Scientist: This site sets a mixed chemical problem. The target surface is rich in lysines, yet aromatic and greasy side chains lie among them. A binder has to bury the greasy parts without leaving the positive charges unanswered. Which target is it, and what is the starting point?

Colleague: It is a DUF493 domain-containing protein from the Bacteroidota/Chlorobiota group, and the binder is a nanobody. Both are numbered sequentially along the chains shown, so the nanobody numbers are not a standard antibody scheme.

Target sequence: MKLKGKIKSNGIGKQAKDFNKEQVNYPITFNFKAMMDAHIDDDENKQSLAEAFNKFDIKHSYTDKKISSKGTYVSFTYKITIVSKQIMNEFYAHLKTVNGLKFAL

Starting nanobody: QVQLQESGGGLVQAGGSLKLSCTASGLTLIDYEVGWFRQIARKKREFVASIVGPYGFTNYLDSVKGRFIISRDDAKNTLYLQMNSLKPEDTAVYYCAAAADPGEPFDAGNIDYWGQGTQVTVSS

A model of the two together, with the target as the first chain:
């Protein structure tokens, strides 16, 4: 028997990263995931993310898209490289202002 | 056995402040979208605020934005709601809520776990 939310119960926790730990060495390359509003066109959502990457000179390469089970959100995955802890913190703070972004991992 | 336990409610004068707490057991709050709803008598539970992910992405009901601050203490597995500049219209039972699927809207119909509620009363 599947419980409500069971398929997704591990998502955020397993994909979450704490880049404030002392053992993180910069530059770091990782899989960045952003959950975006699916009512906004994919090209528009990707443009908003590209603008955020470019603001901080973050090298990025699009890899994948997945639609949430009810279609309300779409996740975009990029391989990105962040060169310092300061850029990491500023980038994630900036993401909170990006139109259509619910959260990023 | 999942439990969400609210505390910190009470009676306060208009313009005052309260800080609500919600301590979780049986789940780790950082793995869920978590937040607060409130219920004025005979009305549906109304969304107040939510926080999701390790980087703390937040959302607020427009009428509380700038007055209420949601936060999460991951070490204590505790969710907070700092309520400032309280108005009589904020009088309600406040509920802690957790949703296992943050990829869906944070609506009452998508909430998997509810607390028991704590009363907040704001007098004129």
């Amino acid at each position: 028997m599947k419980l409500k939310g069971k398929i997704k119960s591990n998502g955020i926790g397993k994909q979450a990263k704490d880049f404030n730990k002392e053992q993180v060495n910069y530059p770091i390359t990782f899989n960045f995931k952003a959950m975006m509003d699916a009512h906004i066109d994919d090209d528009e959502n990707k443009q908003s993310l590209a603008e955020a990457f470019n603001k901080f000179d973050i090298k990025h390469s699009y890899t994948d898209k997945k639609i949430s089970s009810k279609g309300t959100y779409v996740s975009f995955t990029y391989k990105i490289t962040i060169v310092s802890k300061q850029i990491m913190n500023e980038f994630y703070a900036h993401l909170k202002t990006v139109n259509g972004l619910k959260f990023a991992l | 056995q999942v439990q969400l336990q609210e505390s910190g409610g009470g009676l306060v004068q208009a313009g005052g402040s309260l800080k609500l707490s919600c301590t979780a057991s049986g789940l780790t709050l950082i793995d869920y979208e978590v937040g607060w709803f409130r219920q004025i008598a005979r009305k549906k539970r109304e969304f107040v605020a939510s926080i999701v992910g390790p980087y703390g992405f937040t959302n607020y009901l427009d009428s509380v934005k700038g007055r209420f601050i949601i936060s999460r203490d991951d070490a204590k597995n505790t969710l907070y709601l700092q309520m400032n500049s309280l108005k009589p219209e904020d009088t309600a039972v406040y509920y802690c809520a957790a949703a296992a699927d943050p990829g869906e809207p944070f609506d009452a119909g998508n909430i998997d776990y509810w607390g028991q509620g704590t009363q907040v009363t704001v007098s004129s």

Nothing here is measured in a lab: the structures are computed, and each effect is called from a structure prediction model's interface score.

Scientist: What holds the starting complex together in the model?

Colleague: In CDR1, binder Glu33 forms a salt bridge with target Lys102. In CDR2, Val52 packs against Phe103, Pro54 against Ala16 and Tyr55 against Tyr92, while Phe57 covers a patch including Tyr92, Leu95 and Phe103. In CDR3, Asp101 lies against Lys8, Pro102 touches Ile12 and Phe103, Glu104 hydrogen-bonds to Ser69, Pro105 packs on Tyr73, and Asn110 hydrogen-bonds to Lys70.

Scientist: Take p.Glu33Asp/p.Gly53Trp, one change in CDR1 and one in CDR2. What happens?

Colleague: Predicted affinity decreases sharply, so the starting design remains the current lead. Glu33 bridges to Lys102, and Gly53 only brushes Ile12. With Asp33 and Trp53, the model no longer places the binder with confidence. A bulky side chain replacing glycine may be hard to fit, but the pair cannot say which change does the harm.

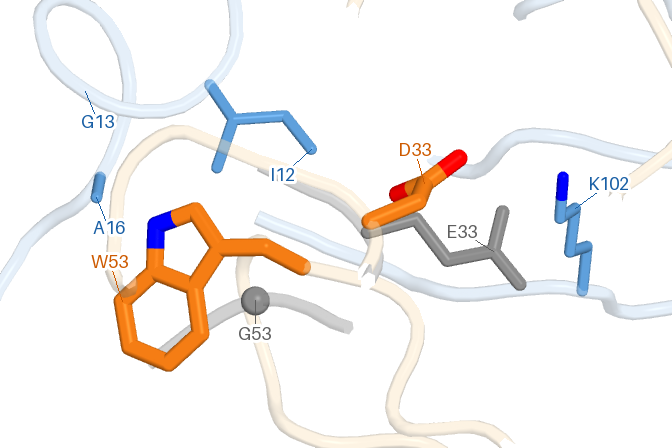
Close-up of p.Glu33Asp/p.Gly53Trp laid onto the earlier design's pose, with old side chains gray, new ones orange and target residues Ile12, Gly13, Ala16 and Lys102 blue. Here and below, any dashes link polar atoms that lie close in one sampled model; the discussion ignores those that don't recur across predictions.

Scientist: Next, p.Tyr55Ile/p.Gly103Asp, in CDR2 and CDR3?

Colleague: This mutant is predicted to destabilize the complex severely, and the lead is unchanged. Tyr55 packs on Tyr92, and its backbone hydrogen-bonds to Lys96. Gly103 makes only slight contact with Met35, Ser68, Tyr73 and Lys102. No reliable placement survives the two changes. Ile55 is greasy but not aromatic, which may suit Tyr92 less well; the pair leaves that open.

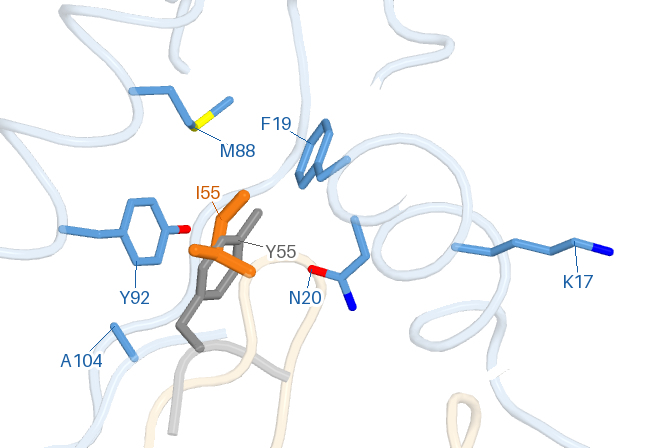
Close-up of p.Tyr55Ile, with target residues Lys17, Phe19, Asn20, Met88, Tyr92 and Ala104.

Scientist: And p.Glu33Asp/p.Gly103Asn?

Colleague: A large drop in predicted affinity again, so the current lead stays. Asp33 keeps the charge of Glu33 on a shorter side chain, and Asn103 is polar but uncharged. Neither has a trustworthy contact in the model, where Glu33 previously bridged to Lys102. The blame cannot be divided between them.

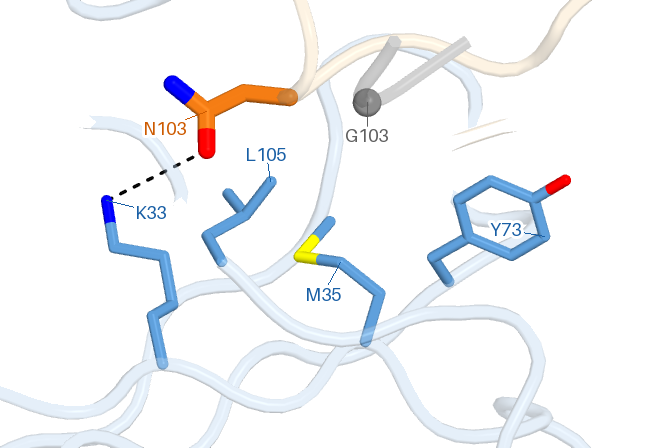
Close-up of p.Gly103Asn, with target residues Lys33, Met35, Tyr73 and Leu105.

Scientist: What about a single change in CDR3, p.Asp101Trp?

Colleague: Predicted affinity falls a long way, and the lead holds. Asp101 rests against Lys8, whereas Trp101 comes with no dependable pose. Since this change stands alone, the loss belongs to it. A likely reason is that a negative charge beside a lysine gives way to a large neutral ring.

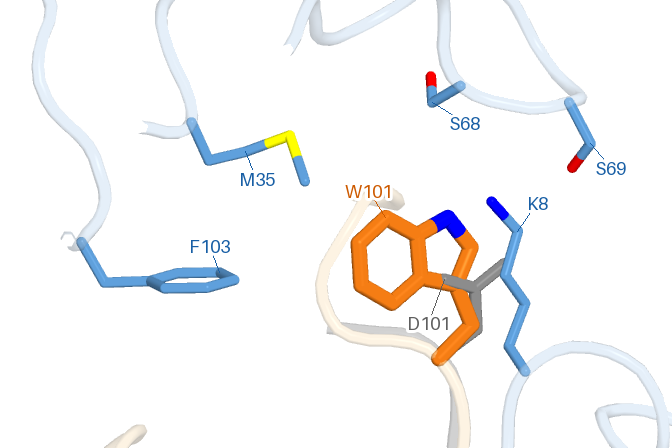
Close-up of p.Asp101Trp laid onto the earlier design's pose, with target residues Lys8, Met35, Ser68, Ser69 and Phe103.

Scientist: Now p.Pro54Arg/p.Asn110His?

Colleague: Predicted affinity is essentially unchanged, and the current lead is kept. Pro54 gives up its packing on Ala16, and Arg54 finds no lasting partner. His110 merely grazes Ser69 where Asn110 had hydrogen-bonded to Lys70. The binder also shifts, and Tyr55 gains packing on Met88, which perhaps offsets the losses.

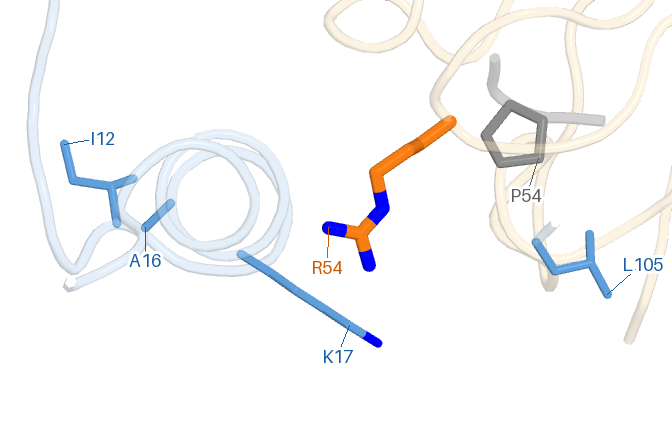
Close-up of p.Pro54Arg, with target residues Ile12, Ala16, Lys17 and Leu105.

Scientist: Then p.Gly53Leu/p.Pro54Ser, side by side in CDR2?

Colleague: This mutant is predicted to destabilize the complex strongly; the lead stands. Gly53 has only a faint contact with Ile12, and Pro54 packs on Ala16. Neither Leu53 nor Ser54 appears in a pose worth trusting. Added bulk at 53 may be a problem, as could the smaller, polar Ser54, and the pair does not separate them.

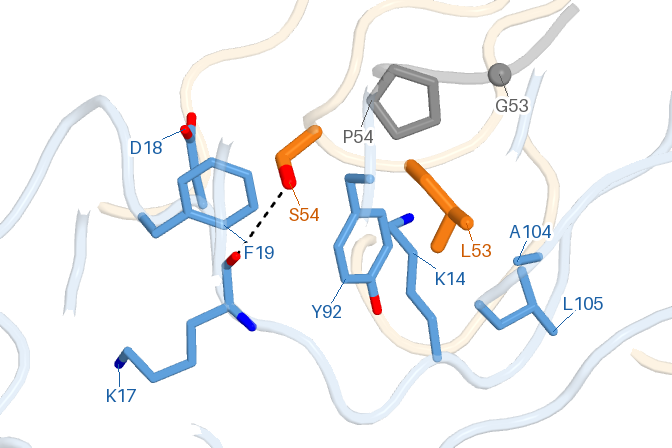
Close-up of p.Gly53Leu/p.Pro54Ser, with target residues Lys14, Lys17, Asp18, Phe19, Tyr92, Ala104 and Leu105.

Scientist: How does p.Asp101Val/p.Asp112Tyr do, with both changes in CDR3?

Colleague: Badly: predicted affinity decreases by a large margin, and the current lead does not change. Asp101 sits on Lys8, and Asp112 just reaches Lys4. The mutant loses both negative charges near lysines, a plausible cost, and its binding pose is uncertain. Val101 agrees with the Trp101 result, though Tyr112 may contribute.

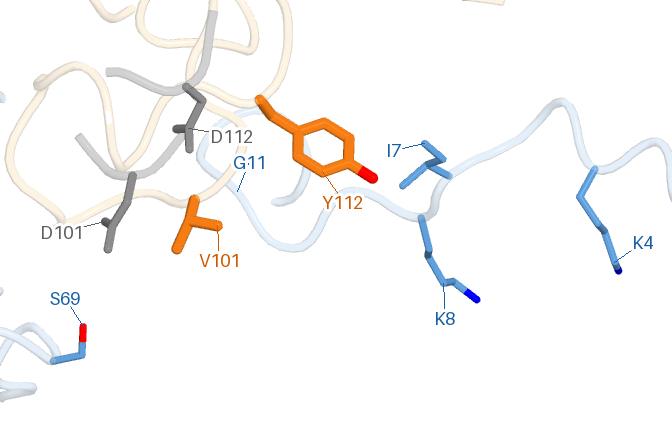
Close-up of p.Asp101Val/p.Asp112Tyr, with target residues Lys4, Ile7, Lys8, Gly11 and Ser69.

Scientist: Try p.Gly103Asp by itself.

Colleague: Predicted affinity increases, and this mutant becomes the current lead. Gly103 had little contact. Asp103 forms salt bridges with Lys33 and Lys66, packs on Lys66 and hydrogen-bonds to Ser75. An acid facing two lysines is the likely gain. The pose also shifts: Asp31 now packs on Gly13, while Pro102 leaves Phe103.

Scientist: So what does that say about the earlier pair with Ile55?

Colleague: Asp103 is favorable alone, so the failure of that pair points towards Ile55.

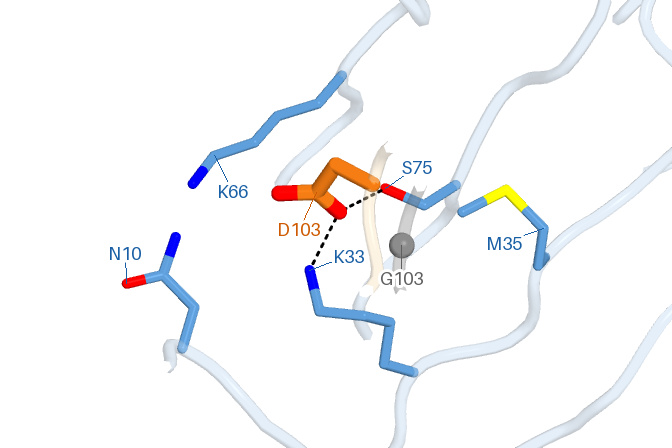
Close-up of p.Gly103Asp, the old binder laid onto the new pose, with target residues Asn10, Lys33, Met35, Lys66 and Ser75.

Scientist: On this lead, what does p.Glu104Val do?

Colleague: It is predicted to destabilize the complex greatly, so the Asp103 design is retained. Glu104 packs on Ser68 and Ser69 and hydrogen-bonds to both the side chain and the backbone of Ser69. Val104 only skims Ser68, Ser69 and Tyr73. Pro102 regains Phe103, but that evidently does not compensate. A greasy side chain cannot replace those hydrogen bonds, the probable cause of the loss.

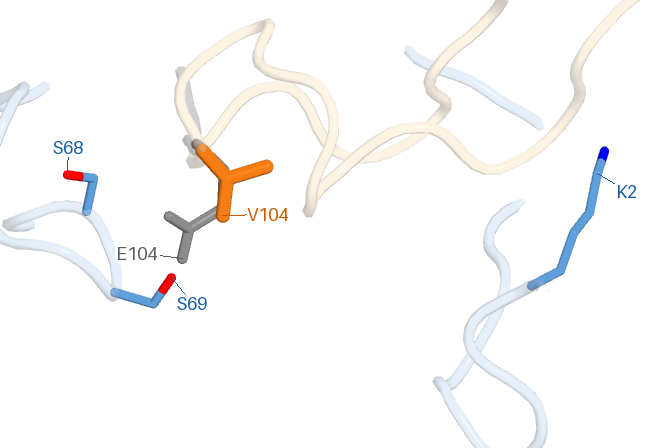
Close-up of p.Glu104Val, with target residues Lys2, Ser68 and Ser69.

Scientist: And p.Asp31Ser/p.Pro105Leu, in CDR1 and CDR3?

Colleague: Predicted affinity drops heavily, and the current lead remains. Asp31 packs on Gly13 and Pro105 on Tyr73; once they are Ser31 and Leu105, the model gives no firm binding pose. One change removes a charge and the other swaps one greasy residue for another. The contacts do not reveal which matters.

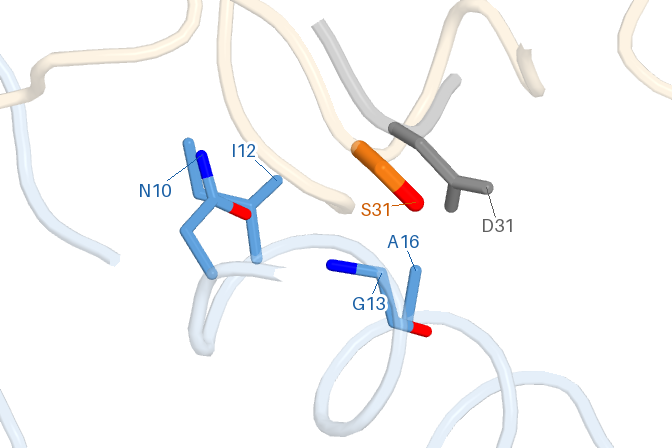
Close-up of p.Asp31Ser, with target residues Asn10, Ile12, Gly13 and Ala16.

Scientist: What of p.Ile30Arg/p.Val52Lys?

Colleague: Another large predicted loss of affinity, with the lead untouched. Ile30 lightly meets Ile12 and Ala16, and Val52 packs on Phe103. Arg30 and Lys52 leave the model without a convincing complex. Two positive charges replace greasy side chains on a lysine-rich surface, a probable mismatch, though their shares are unknown.

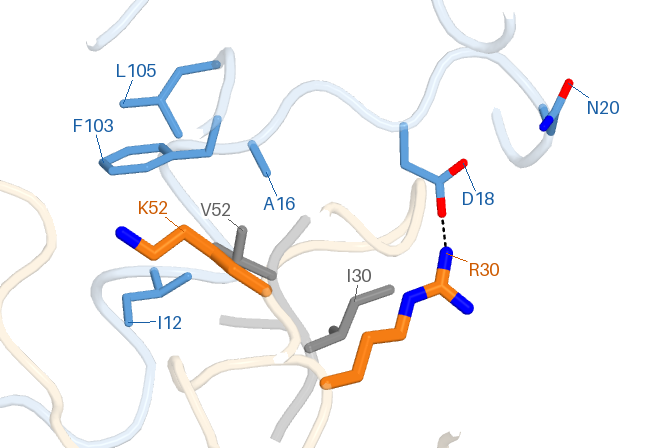
Close-up of p.Ile30Arg/p.Val52Lys, with target residues Ile12, Ala16, Asp18, Asn20, Phe103 and Leu105.

Scientist: Consider p.Tyr55Gly/p.Asp103Gly, which puts glycine at both positions.

Colleague: The complex is predicted to be far less stable, and the current lead carries on. Tyr55 loses its ring against Tyr92, and Asp103 loses the acid that meets Lys33 and Lys66. No confident arrangement replaces them. Missing aromatic surface and missing charge could both contribute.

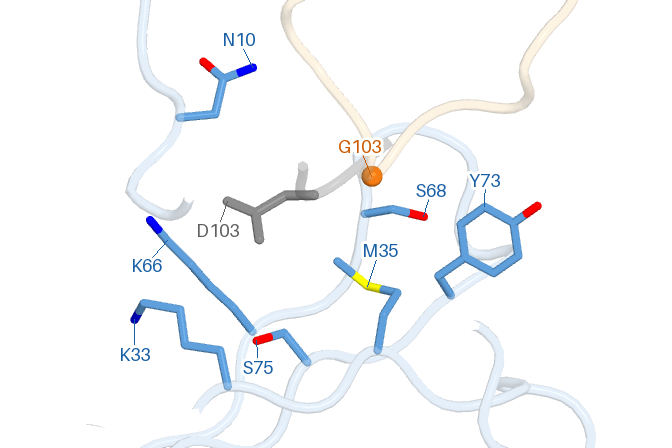
Close-up of p.Asp103Gly, with target residues Asn10, Lys33, Met35, Lys66, Ser68, Tyr73 and Ser75.

Scientist: Does p.Asp103Tyr behave differently?

Colleague: Predicted affinity decreases, plainly but less drastically, and Asp103 stays in the lead. Tyr103 packs on Lys33, Met35 and Ser75, but the salt bridges to Lys33 and Lys66 are gone. Pro102 gains Phe103, while Glu104 loses its packing on Ser68. The likely lesson is that contact alone does not replace charge here.

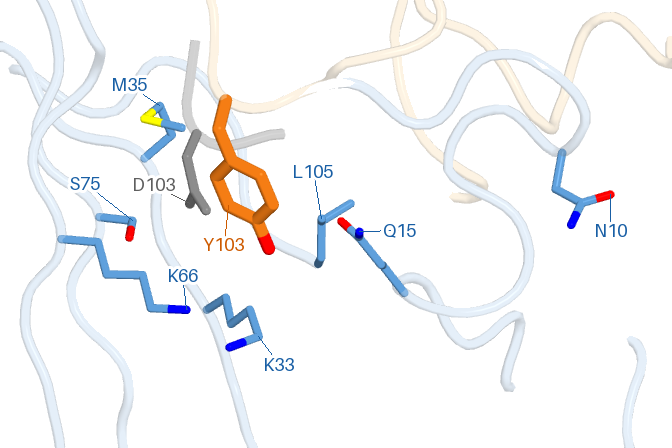
Close-up of p.Asp103Tyr, with target residues Asn10, Gln15, Lys33, Met35, Lys66, Ser75 and Leu105.

Scientist: Next is p.Tyr55Phe/p.Pro105Asp.

Colleague: The pair is predicted to stabilize the complex, and it becomes the current lead. Phe55 still packs on Tyr92, adds Phe19 and Met88, and keeps the backbone hydrogen bond to Lys96. Asp105 retains Tyr73 and hydrogen-bonds to Ser68 and Thr72. Elsewhere, Asn59 packs on Lys102, and Asp107 forms a salt bridge with Lys70. Greasier contact at 55 and new polar contact at 105 both fit the gain, but their shares cannot be assigned.

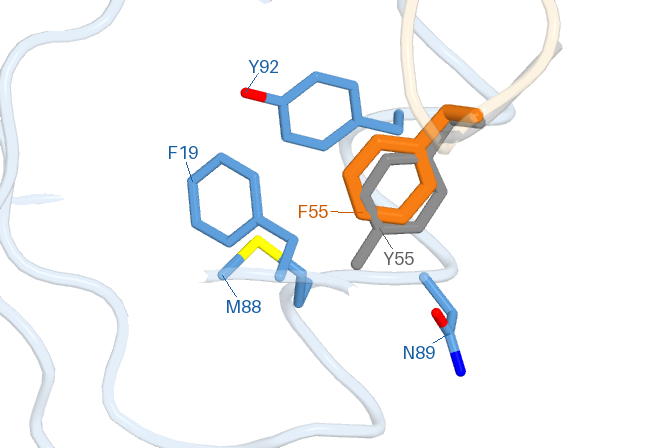
Close-up of p.Tyr55Phe, with target residues Phe19, Met88, Asn89 and Tyr92.

Scientist: What if that ring is removed, p.Phe55Gly?

Colleague: Predicted affinity collapses, and Phe55 stays. Gly55 preserves the backbone hydrogen bond to Lys96 but loses Phe19, Met88 and Tyr92. Pro54 picks up Lys17, and Asn59 lets go of Lys102. With just one change made, the aromatic side chain appears to matter much more than the backbone bond alone.

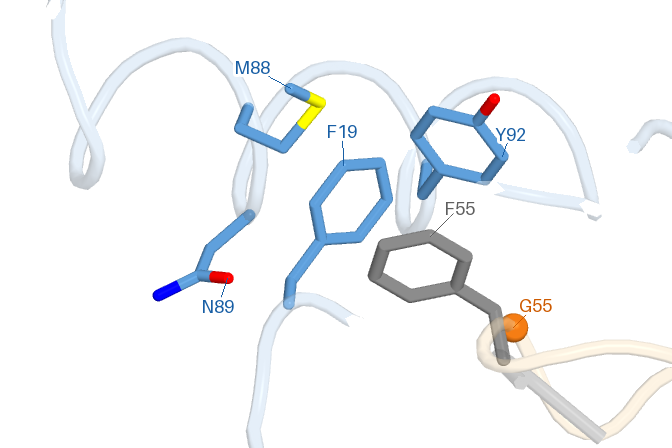
Close-up of p.Phe55Gly, with target residues Phe19, Met88, Asn89 and Tyr92.

Scientist: And p.Gly56Asp/p.Pro102Leu?

Colleague: Predicted affinity increases, so this mutant takes over as the current lead. The contacts explain little of it. Asp56, like Gly56, hardly meets Lys96. Leu102 packs on Leu105 instead of Ile12 and Lys33, and Asn59 loses both its packing on Lys102 and its hydrogen bond to that residue's backbone. Asp56 does place a negative charge near a lysine, which may help, but neither change can be credited separately.

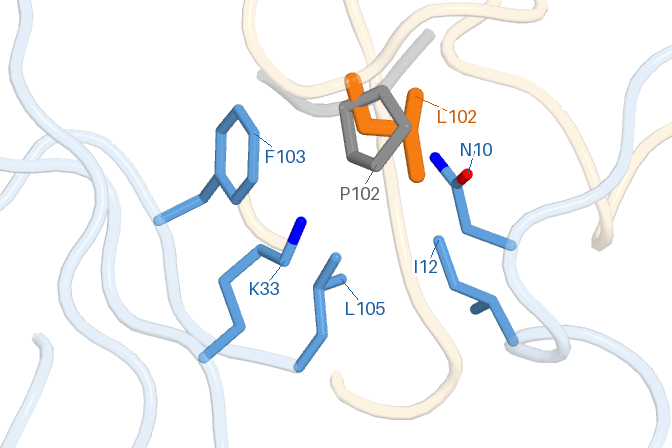
Close-up of p.Pro102Leu, with target residues Asn10, Ile12, Lys33, Phe103 and Leu105.

Scientist: How does p.Glu33Asp fare alone on this lead?

Colleague: It is predicted to destabilize the complex, clearly though not severely, and Glu33 is kept. In this lead Glu33 only lightly touches Lys102 and Phe103, without the salt bridge of the starting model. Asp33 keeps just the faint Phe103 contact. The shorter acid probably reaches less well, but such small contacts explain the size of the drop only in part.

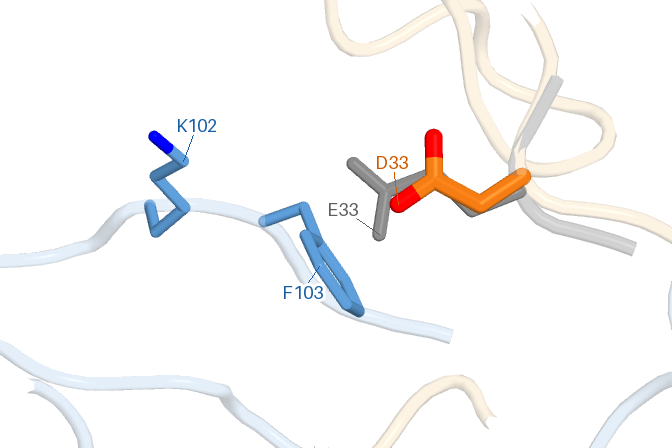
Close-up of p.Glu33Asp, with target residues Lys102 and Phe103.

Scientist: Which design comes out best overall?

Colleague: The one carrying Phe55, Asp56, Leu102, Asp103 and Asp105. Its predicted affinity is far above that of the start, and its modelled interface is confident. Whether it really binds is unknown.

Best design: QVQLQESGGGLVQAGGSLKLSCTASGLTLIDYEVGWFRQIARKKREFVASIVGPFDFTNYLDSVKGRFIISRDDAKNTLYLQMNSLKPEDTAVYYCAAAADLDEDFDAGNIDYWGQGTQVTVSS

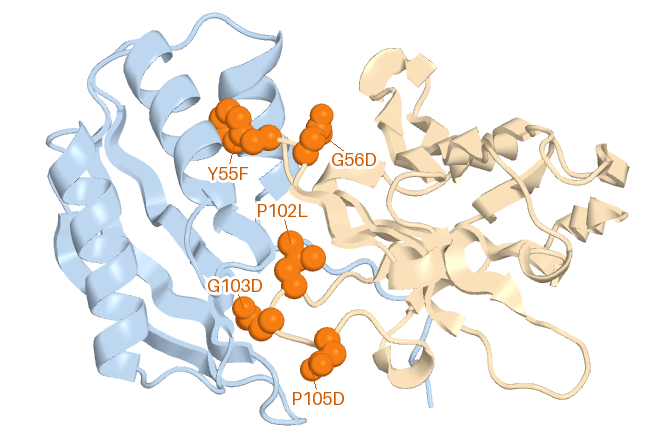
The whole final complex, target pale blue and binder pale orange, with the side chains that differ from the start as orange spheres.

Scientist: What does this target want from a binder, then?

Colleague: The predictions favor an aromatic side chain at 55, set among Phe19, Met88 and Tyr92. Phe is in the best design, and Gly alone is very costly. Phe57 covers the neighboring greasy patch and Val52 meets Phe103, though Phe57 is never varied and Val52 only alongside another change.

In CDR3 they favor acids. Asp103 answers Lys33 and Lys66, and both Gly and Tyr score lower there. Glu104 holds Ser69 through hydrogen bonds that Val cannot make. Asp101 beside Lys8 is best left alone, since Trp is very unfavorable. Asp105 looks useful, but arrives together with Phe55. In CDR1, Glu33 is preferred to the shorter Asp.

Scientist: And what should be avoided?

Colleague: Avoid losing acids near the lysines or the aromatic ring at 55. Be wary of positive charge at 30 and 52, and of bulk at Gly53, although those warnings rest on paired changes. Pro54 is unsettled: Arg is tolerated in one pair, while Ser appears in a pair that fails. The benefit of Asp56 with Leu102 also remains a joint result, without a clear explanation.